The surface covered here belongs to the probable chemoreceptor glutamine deamidase CheD, a bacterial enzyme that modifies chemotaxis receptors. It combines one face of a helix, where acidic side chains sit among small and greasy ones, with the loop that follows and the start of a strand carrying an exposed tyrosine. The binder is an antibody Fv, made of a heavy and a light variable domain. Structures and binding changes alike were judged from a structure prediction model's output, not measured in the lab. Residues are numbered sequentially along each chain.

Target sequence: MTADTLALAPIQGFEHINRYWDRQRGIQAAKLLPGDYYVTDRAELITTVLGSCVAACVYCPGTGAGGMNHFMLPHTDHARFVSPEERCLSRASRYGNFAMEFLINGVLRYGGCRRDLQVKLFGGASVVANLGGVGVSNVEFVLAYVEREGMALVSYDLGGVFPRKIVFDPRTGSVKLKNLEQLTNDTIVRRESSYQQIVNGMAPEGSVELFTG

Starting antibody, heavy and light chains: VH: EVQLQESGPSLVKPSQTLSLTCSVTGDSSSSNPWSWIRKFPGNKLEYMGYIFSSGKAYYHPSLKSRISITRDTSKNQYYLQLNSVTTEDTATYYCASFLLDVWGAGTTVTVSS VL: DIVLTQSPATLSVTPGDSVSLSCRASQSVSRGLHWYQQKSHESPRLLIKYATTLESGIPSRFSGSGSGTDFTLSINSVETEDFGMYFCQQSRKKPKTFGGGTKLEIK

Predicted structure:
């Protein structure tokens, strides 16, 4: 917290999210790391930096609440094909569904209806330093998810070769995006690699049951 | 910013394979997936299918037995192949973005002896 | 497949008139209904997305309303450049489908 602003108290359940004062925009911001999500109806921004990970920005116009996640799919345990039309769920698809469901349910706790939500999708770059297919898999998942769920996909900026910084205003649904066209930052690659290891390691517990509608 | 251009033959004989190319140009971001749509004489539009940049493709069920959508990443081109065409496949063919907010110019294909 | 029925098939008007074009879906598409304009020798042009949202660069005389199964595209004070075909399209369920179109023509 800075001396330049009145601090908003942490939202219950999101105490671990790094919040700071954005001097250029004159407003508090929440910064998401890989694996985070954050939901708010308050005067604050949500920001993240995306390499191969994806972010969904979900906005409910009727309530003025919105949220953002930041995730990647874990590696699939075996090389079998699962068609989106078949609705069979791999380990990776289950994890991705949870990442989206937690975000969506978080926004809906402020009221509104799922059918009124607006979605914007970002990320999934092919960052040369590591997994060439991970960004592509993340992009395919998140597009398939919003299509299958009949969600209103308002816009997207997916794929490519550059990391992205995005700034989301949950009160309006506005997203500002900057490509980081200088070389990929070692920090971005390291952060995503650490997250990937955690996500891949968590799946062996096998205790998650998914129910698709 | 993103631009789409269809190319291919304007005339194909019945029972042959129709092959079209969609060339994608623009800035570093990409729209994914890319779609193929056709418009028949009489102004009926049909969504044919789409393809991810990974090469994974999805097809309208009525066309699934004869359609193939593929890609060449080195050229940033996407291909439509429709086998065993008949005069009923005469249409203007378009490629478009996933949200159908960016369309190519279209290419008219006539299937005739 | 979700069938979209557009009416009327043809609408003849004088420039300056205000008009409404109808699109009815065979089952609910919620707000997943979009409107396109296609003039002769041109590609389809997105006008309205998700029933009511005006696409960037589209004149404000165009508006959309409805949800579920009944949708309307309205043109307030038709201009000469507005004549052409209008299509609705749904994205709620696979496969994406289009309506049969309404031809807007000069009286």
């Amino acid at each position: 917290m800075t001396a330049d602003t009145l601090a908003l108290a942490p939202i219950q359940g999101f105490e671990h999210i790094n919040r700071y004062w954005d001097r250029q925009r004159g407003i508090q911001a929440a910064k998401l790391l890989p694996g985070d999500y954050y939901v708010t109806d308050r005067a604050e921004l949500i920001t993240t930096v995306l390499g191969s990970c994806v972010a969904a920005c979900v906005y409910c116009p009727g309530t003025g609440a919105g949220g953002m996640n930041h995730f990647m799919l874990p590696h699939t345990d075996h090389a079998r094909f699962v068609s989106p039309e078949e609705r069979c769920l791999s380990r990776a698809s289950r994890y991705g569904n949870f990442a989206m469901e937690f975000l969506i349910n978080g926004v809906l706790r402020y009221g509104g209806c799922r059918r009124d939500l607006q979605v914007k999708l970002f990320g999934g770059a092919s960052v040369v330093a590591n997994l060439g297919g991970v960004g592509v898999s993340n992009v395919e998942f998140v597009l398939a998810y919003v299509e299958r769920e009949g969600m209103a996909l308002v816009s997207y900026d997916l794929g490519g070769v550059f990391p992205r910084k995005i700034v989301f205003d949950p009160r309006t649904g506005s997203v500002k995006l900057k490509n980081l066209e200088q070389l990929t930052n070692d920090t971005i690659v390291r952060r995503e690699s650490s997250y990937q290891q955690i996500v891949n390691g968590m799946a062996p517990e096998g205790s998650v049951e998914l129910f698709t509608g | 910013e993103v631009q789409l251009q269809e190319s291919g033959p304007s005339l194909v004989k019945p029972s042959q394979t129709l092959s079209l190319t969609c060339s994608v140009t623009g800035d570093s971001s990409s729209s994914n997936p890319w779609s193929w749509i056709r418009k028949f004489p009489g102004n009926k539009l049909e969504y044919m299918g789409y393809i991810f940049s990974s090469g994974k493709a999805y097809y309208h069920p009525s066309l699934k037995s004869r359609i193939s959508i593929t890609r060449d990443t080195s050229k940033n081109q996407y291909y439509l192949q429709l086998n065993s065409v008949t005069t009923e496949d005469t249409a203007t063919y378009y490629c478009a973005s996933f949200l159908l907010d960016v369309w190519g110019a279209g290419t008219t294909v006539t299937v005739s002896s | 497949d979700i069938v979209l029925t557009q009416s009327p098939a043809t609408l003849s008007v004088t420039p300056g008139d205000s008009v409404s074009l109808s699109c009815r879906a065979s089952q609910s598409v919620s707000r997943g209904l979009h409107w396109y304009q296609q003039k002769s020798h041109e590609s389809p042009r997105l006008l309205i997305k998700y029933a009511t949202t005006l696409e960037s660069g589209i004149p404000s005389r165009f508006s959309g309303s409805g949800s579920g199964t009944d949708f309307t595209l309205s043109i307030n004070s038709v201009e000469t450049e507005d004549f052409g075909m209008y299509f609705c399209q749904q994205s709620r369920k696979k496969p994406k489908t289009f309506g049969g179109g309404t031809k807007l023509e000069i009286k």

In the starting model, the heavy chain covered the helix. Heavy Phe52 packed on target Glu140 and Leu143, while heavy Ser54 and Lys56 reached Glu140 through a hydrogen bond and a salt bridge. Heavy Tyr50 met Glu147. Heavy Phe98, in CDR-H3, lay against Leu143, Glu147 and Leu153, and its neighbor Leu99 touched Leu153 and Tyr156. The light chain sat over the loop, with light Tyr50 on Ala152, Leu153 and Val154, light Arg92 on Gly150, and light Lys94 on Glu147. This design was the first baseline.

The first variant carried the light-chain mutation K96A, in CDR-L3, and was predicted to be strongly deleterious, so the baseline stood. Light Lys96 had made only a slight contact with target Glu147. With alanine there, the model no longer settled on a confident placement of that residue against the target. Losing a positive charge near an acidic residue may have contributed, but so slight a contact does not account for so large a drop.

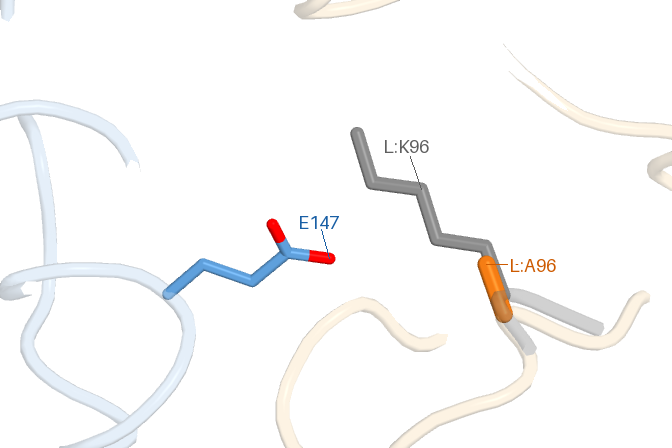
Light-chain K96A beside target Glu147, with the old side chain in gray, the new one in orange and the target residue in blue. Only one of the repeated predictions is pictured each time, with dashes for its possible hydrogen bonds; some don't hold up in repeat predictions, and the text doesn't count them.

Next came the heavy-chain mutation F98L, in CDR-H3. It came out behind in the prediction, and the baseline was kept. Phe98 had packed on target Leu143, Glu147 and Leu153; Leu98 kept only light contact with Leu143 and Tyr156. Leucine is greasy too, but smaller and without an aromatic ring, so it probably filled the space less well.

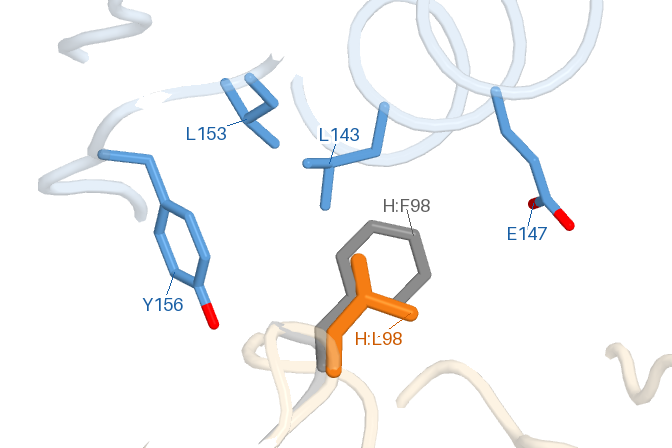
Heavy-chain F98L beside target Leu143, Glu147, Leu153 and Tyr156.

The heavy-chain mutation S30R, in CDR-H1, was computed to be favorable and was carried forward into the baseline. Ser30 had only grazed target Tyr156 and Leu158, and the new arginine showed no steady contact of its own. The contacts therefore do not explain the gain. A positive charge in the neighborhood of target Asp157 might help, but this model showed no salt bridge to support the idea.

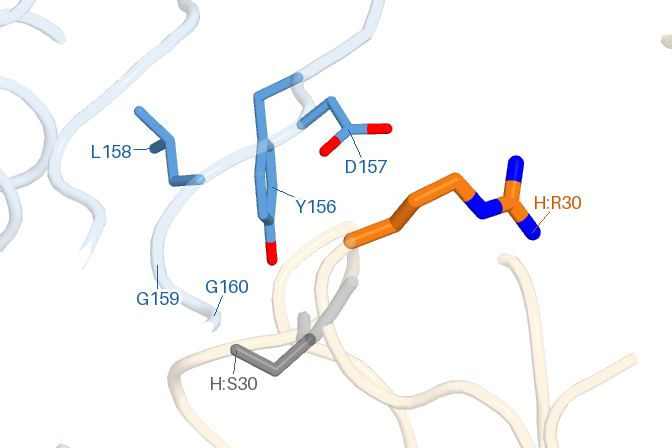
Heavy-chain S30R near target Tyr156, Asp157, Leu158, Gly159 and Gly160.

In the light chain, the variant with Y50F, in CDR-L2, left predicted binding essentially unchanged, and the baseline was retained. Tyr50 had packed on target Ala152 and Leu153 while its side chain hydrogen-bonded to the backbone of Leu153. Phenylalanine lacks the hydroxyl and so lost that bond, but it still packed on both residues and on Val154 as well. Elsewhere, light Ser30 gained a side-chain hydrogen bond to the backbone of target Arg115, and light Lys49 lost one to the backbone of Val154. The tyrosine's hydrogen bond apparently contributed little on balance.

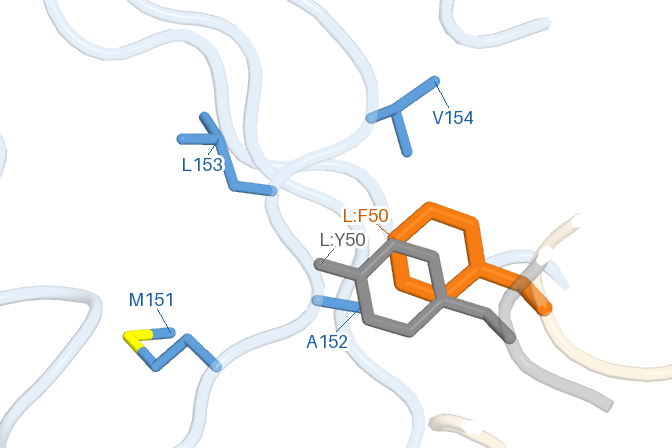
Light-chain Y50F over target Met151, Ala152, Leu153 and Val154.

A variant with the heavy-chain mutation F98V was far inferior by the score, leaving the baseline in place. Against this baseline, Phe98 packed on target Leu143, Glu147 and Tyr156. Valine, smaller still than leucine, had no confidently placed contact at all. The likely reason is again the loss of a large aromatic side chain from a site that uses its bulk.

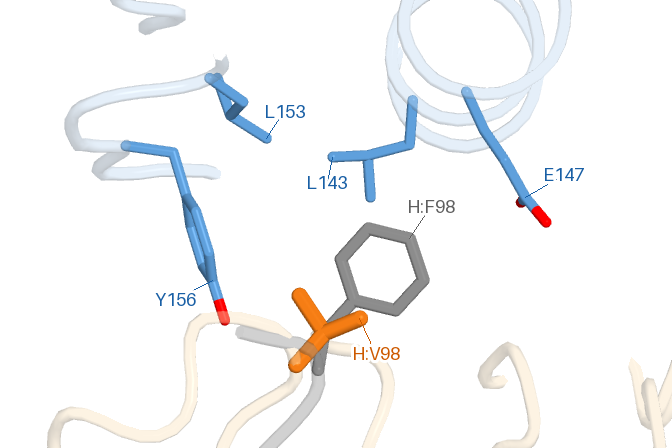
Heavy-chain F98V beside target Leu143, Glu147, Leu153 and Tyr156.

The heavy-chain mutation Y50R, in CDR-H2, improved predicted binding and joined S30R in the baseline. Tyr50 had both packed on target Glu147 and hydrogen-bonded to it; Arg50 formed a salt bridge with the same residue. Pairing opposite charges probably suits this acidic spot better than a neutral tyrosine. In the same model, heavy Phe52 also packed on Ala144, heavy Phe98 on Leu153, and light Ser30 on Arg115.

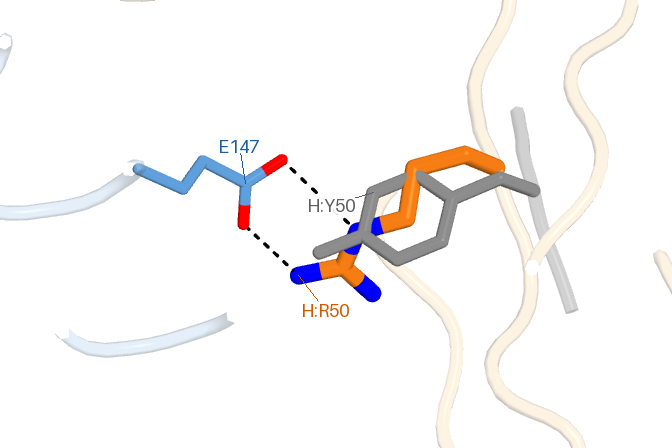
Heavy-chain Y50R facing target Glu147.

When the light-chain mutation G32F, in CDR-L1, was introduced, predicted binding was reduced, and the baseline did not change. Gly32 had no steady contact with the target, whereas Phe32 packed on Gly150, Met151 and Ala152. The added contacts thus point the opposite way from the result. A bulky ring in place of glycine may have carried a cost that outweighed them, though the contacts do not show what it was.

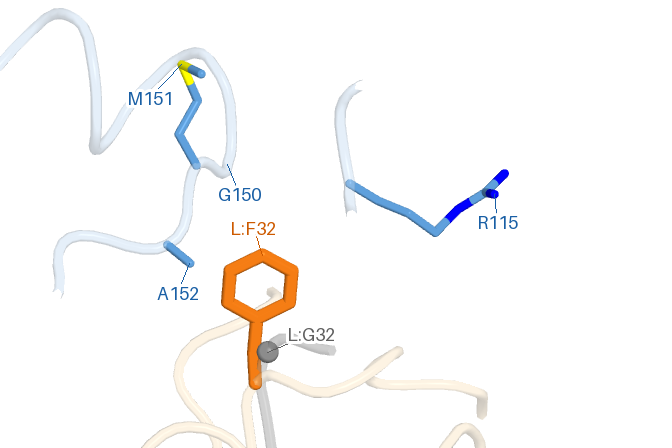
Light-chain G32F near target Arg115, Gly150, Met151 and Ala152.

Two mutations were then made together, S31G in heavy CDR-H1 and R92Q in light CDR-L3. The pair came out ahead in the prediction, and both entered the baseline. Ser31 had only brushed the target, while the backbone of Gly31 hydrogen-bonded to Tyr156. Light Arg92 had packed on Gly150; Gln92 instead made a side-chain hydrogen bond to that residue's backbone. The rest of CDR-H1 also gained: the backbones of heavy Arg30 and Asn32 hydrogen-bonded to Tyr156, and Ser29 formed a backbone-to-backbone hydrogen bond with Leu158. Packing by heavy Pro33 on Leu143 and by light Ser30 on Arg115 was lost. The added hydrogen bonds may explain the improvement, but this variant cannot divide the credit between its two mutations.

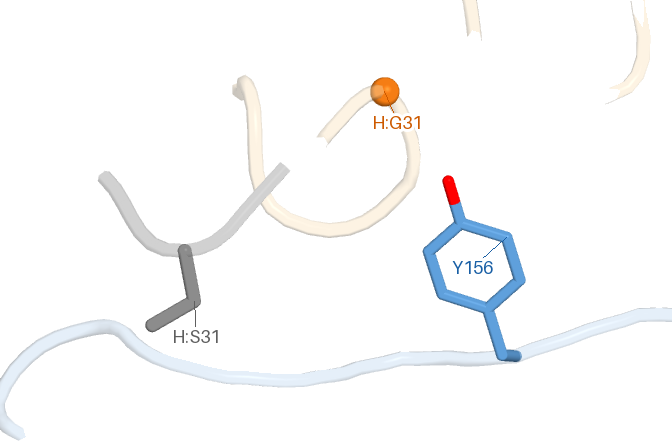
Heavy-chain S31G at target Tyr156, with the old binder laid onto the new pose.

Another double variant combined N32D in heavy CDR-H1 with Q92Y in light CDR-L3. It was predicted to be deleterious, and neither mutation was kept. Asp32 preserved the backbone hydrogen bond that Asn32 had made to target Tyr156, but the one from neighboring Gly31 disappeared. In the light chain, Tyr92 packed on Gly150 and gave up glutamine's hydrogen bond to its backbone. Those lost bonds may matter, yet the blame cannot be assigned to either mutation.

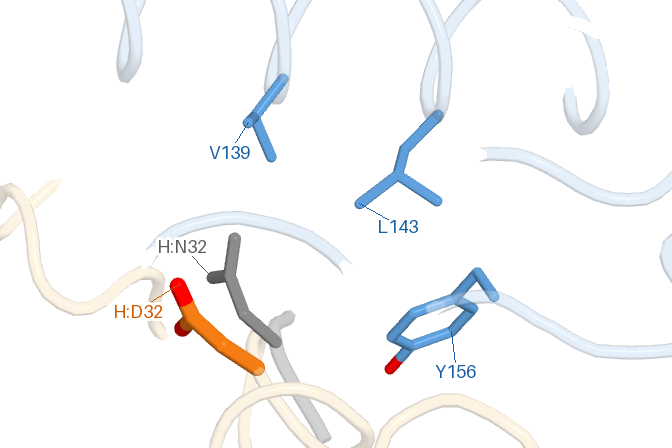
Heavy-chain N32D near target Val139, Leu143 and Tyr156.

At a position already altered once, the heavy-chain mutation G31R was computed to be unfavorable, so Gly31 stayed in the baseline. Arg31 kept the backbone hydrogen bond to target Tyr156, but its neighbors suffered. Arg30 lost its own bond to Tyr156 and came close to target Arg164, a like charge, while Ser29 lost its bond with Leu158. Light Gln92 gained packing on Gly150. A large charged side chain in place of glycine probably disturbed the loop around it.

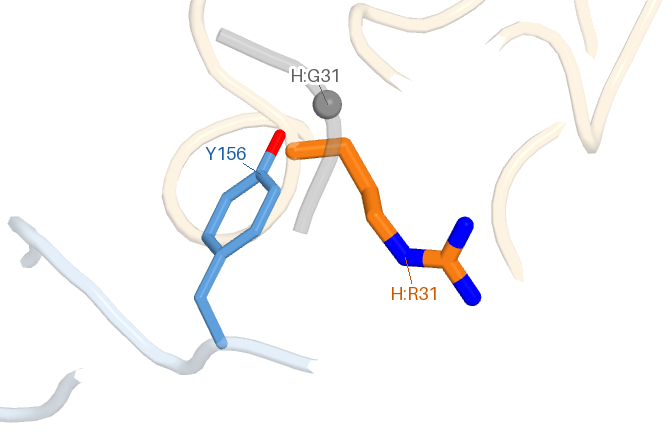
Heavy-chain G31R at target Tyr156.

The variant with heavy-chain F98M was predicted to be strongly deleterious, and the baseline remained. By now Phe98 packed on target Leu143, Glu147, Leu153 and Tyr156; Met98 held on to only Leu143 and Leu153. Losses also appeared at a distance: heavy Arg30's salt bridge with Asp157, heavy Asn32's backbone hydrogen bond to Tyr156, and heavy Lys56's packing on Glu140. Light Lys49 gained packing on Val154. Methionine is long and greasy but not aromatic, which suggests that greasiness alone does not satisfy this site.

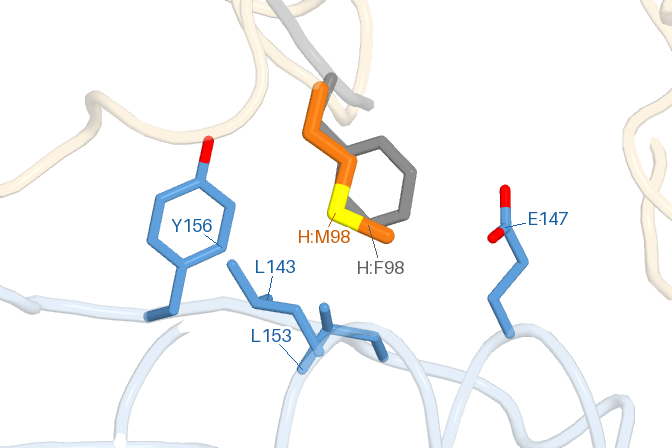
Heavy-chain F98M beside target Leu143, Glu147, Leu153 and Tyr156.

Light Tyr50 was revisited with Y50Q, which was predicted to be close to neutral; the baseline kept its tyrosine. Gln50 packed only on target Ala152, losing both the contact with Leu153 and the hydrogen bond to that residue's backbone. Light Ser30 regained packing on Arg115. As phenylalanine had also been tolerated, this position seems to bear little of the predicted binding.

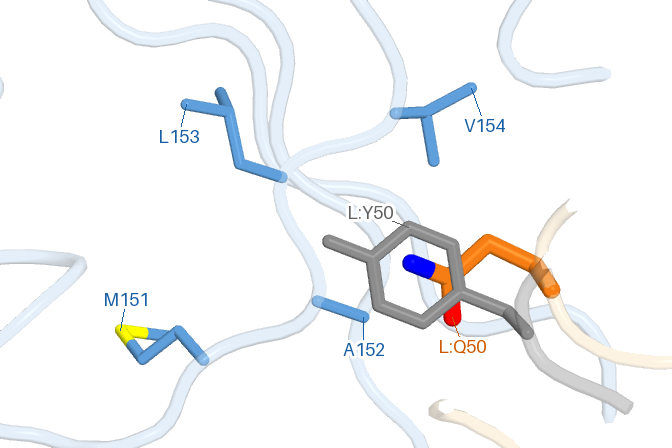
Light-chain Y50Q over target Met151, Ala152, Leu153 and Val154.

With F52G, in heavy CDR-H2, the variant was inferior by the score, and the baseline held. Phe52 had packed on target Glu140, Leu143 and Ala144, and glycine, having no side chain, made no steady contact. Losing that packing is the likely cause. Heavy Asp27 also came close to target Asp157, a pairing of like charges.

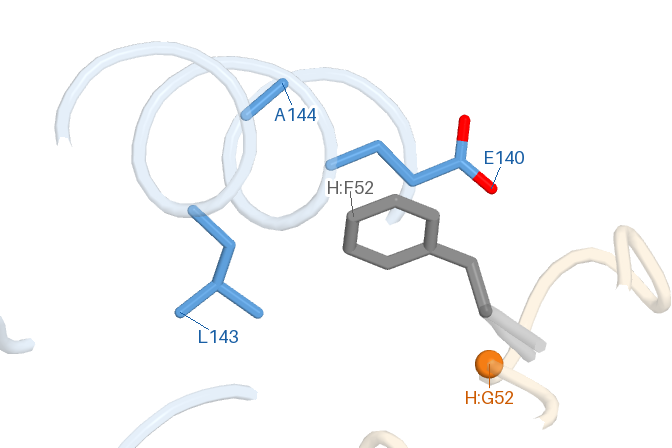
Heavy-chain F52G beside target Glu140, Leu143 and Ala144.

The heavy-chain mutation F98L was tried again, now on the improved baseline, and predicted binding was once more reduced; Phe98 was retained. Leu98 made no steady contact, and the whole pose shifted. The CDR-H1 hydrogen bonds from Ser29, Arg30 and Gly31 were lost, Arg30 drew near target Arg164, and new hydrogen bonds ran from Ser29 to the backbone of Gly160 and from Asn32 to Glu140. Because the pose moved, these changes cannot all be traced directly to the smaller side chain, but the outcome agrees with the earlier test.

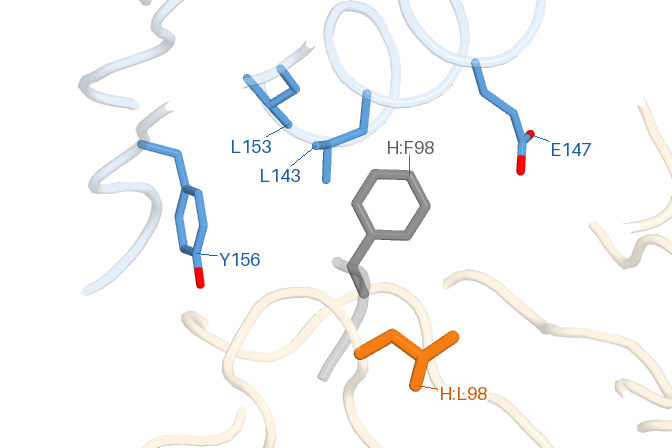
Heavy-chain F98L on the later baseline, with target Leu143, Glu147, Leu153 and Tyr156.

The overall best design was therefore the baseline carrying heavy S30R, Y50R and S31G with light R92Q. It is predicted to be far superior to the starting antibody, with a confidently modelled interface.

Final antibody, heavy and light chains: VH: EVQLQESGPSLVKPSQTLSLTCSVTGDSSRGNPWSWIRKFPGNKLEYMGRIFSSGKAYYHPSLKSRISITRDTSKNQYYLQLNSVTTEDTATYYCASFLLDVWGAGTTVTVSS VL: DIVLTQSPATLSVTPGDSVSLSCRASQSVSRGLHWYQQKSHESPRLLIKYATTLESGIPSRFSGSGSGTDFTLSINSVETEDFGMYFCQQSQKKPKTFGGGTKLEIK

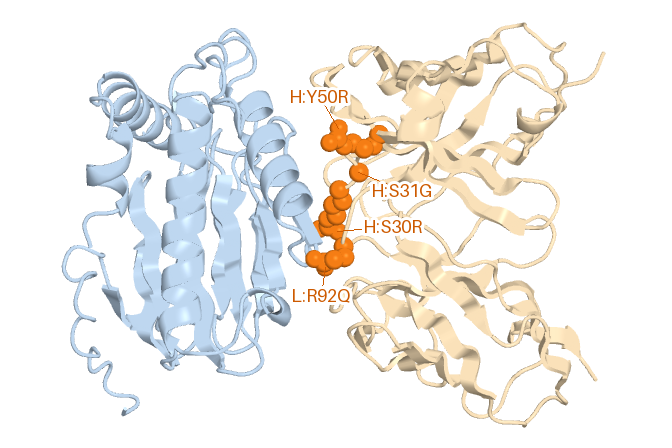
The whole final complex, with the target in pale blue, the binder in pale orange and the side chains that differ from the start as orange spheres.

Taken together, the predictions favor a binder that fills the greasy part of this surface with aromatic rings and meets its acidic part with positive charge. Heavy position 98 is the clearest case: it wants phenylalanine, since leucine, valine and methionine all fell behind. Heavy position 52 also needs its phenylalanine side chain rather than glycine, although no other large residue was tested. At heavy position 50, arginine facing target Glu147 is favored over tyrosine. Heavy position 30 favors arginine over serine, for reasons the contacts leave partly open.

Heavy position 31 favors glycine over arginine, but its advantage over serine was seen only alongside light R92Q. Glutamine at light position 92 is likewise supported only by paired changes. In the light chain, the predictions favor keeping Lys96 rather than alanine and Gly32 rather than phenylalanine, while position 50 tolerates tyrosine, phenylalanine or glutamine. What to avoid is trimming the heavy-chain aromatics, crowding the glycines at heavy 31 and light 32 with large side chains, and assuming that more contacts must mean stronger predicted binding.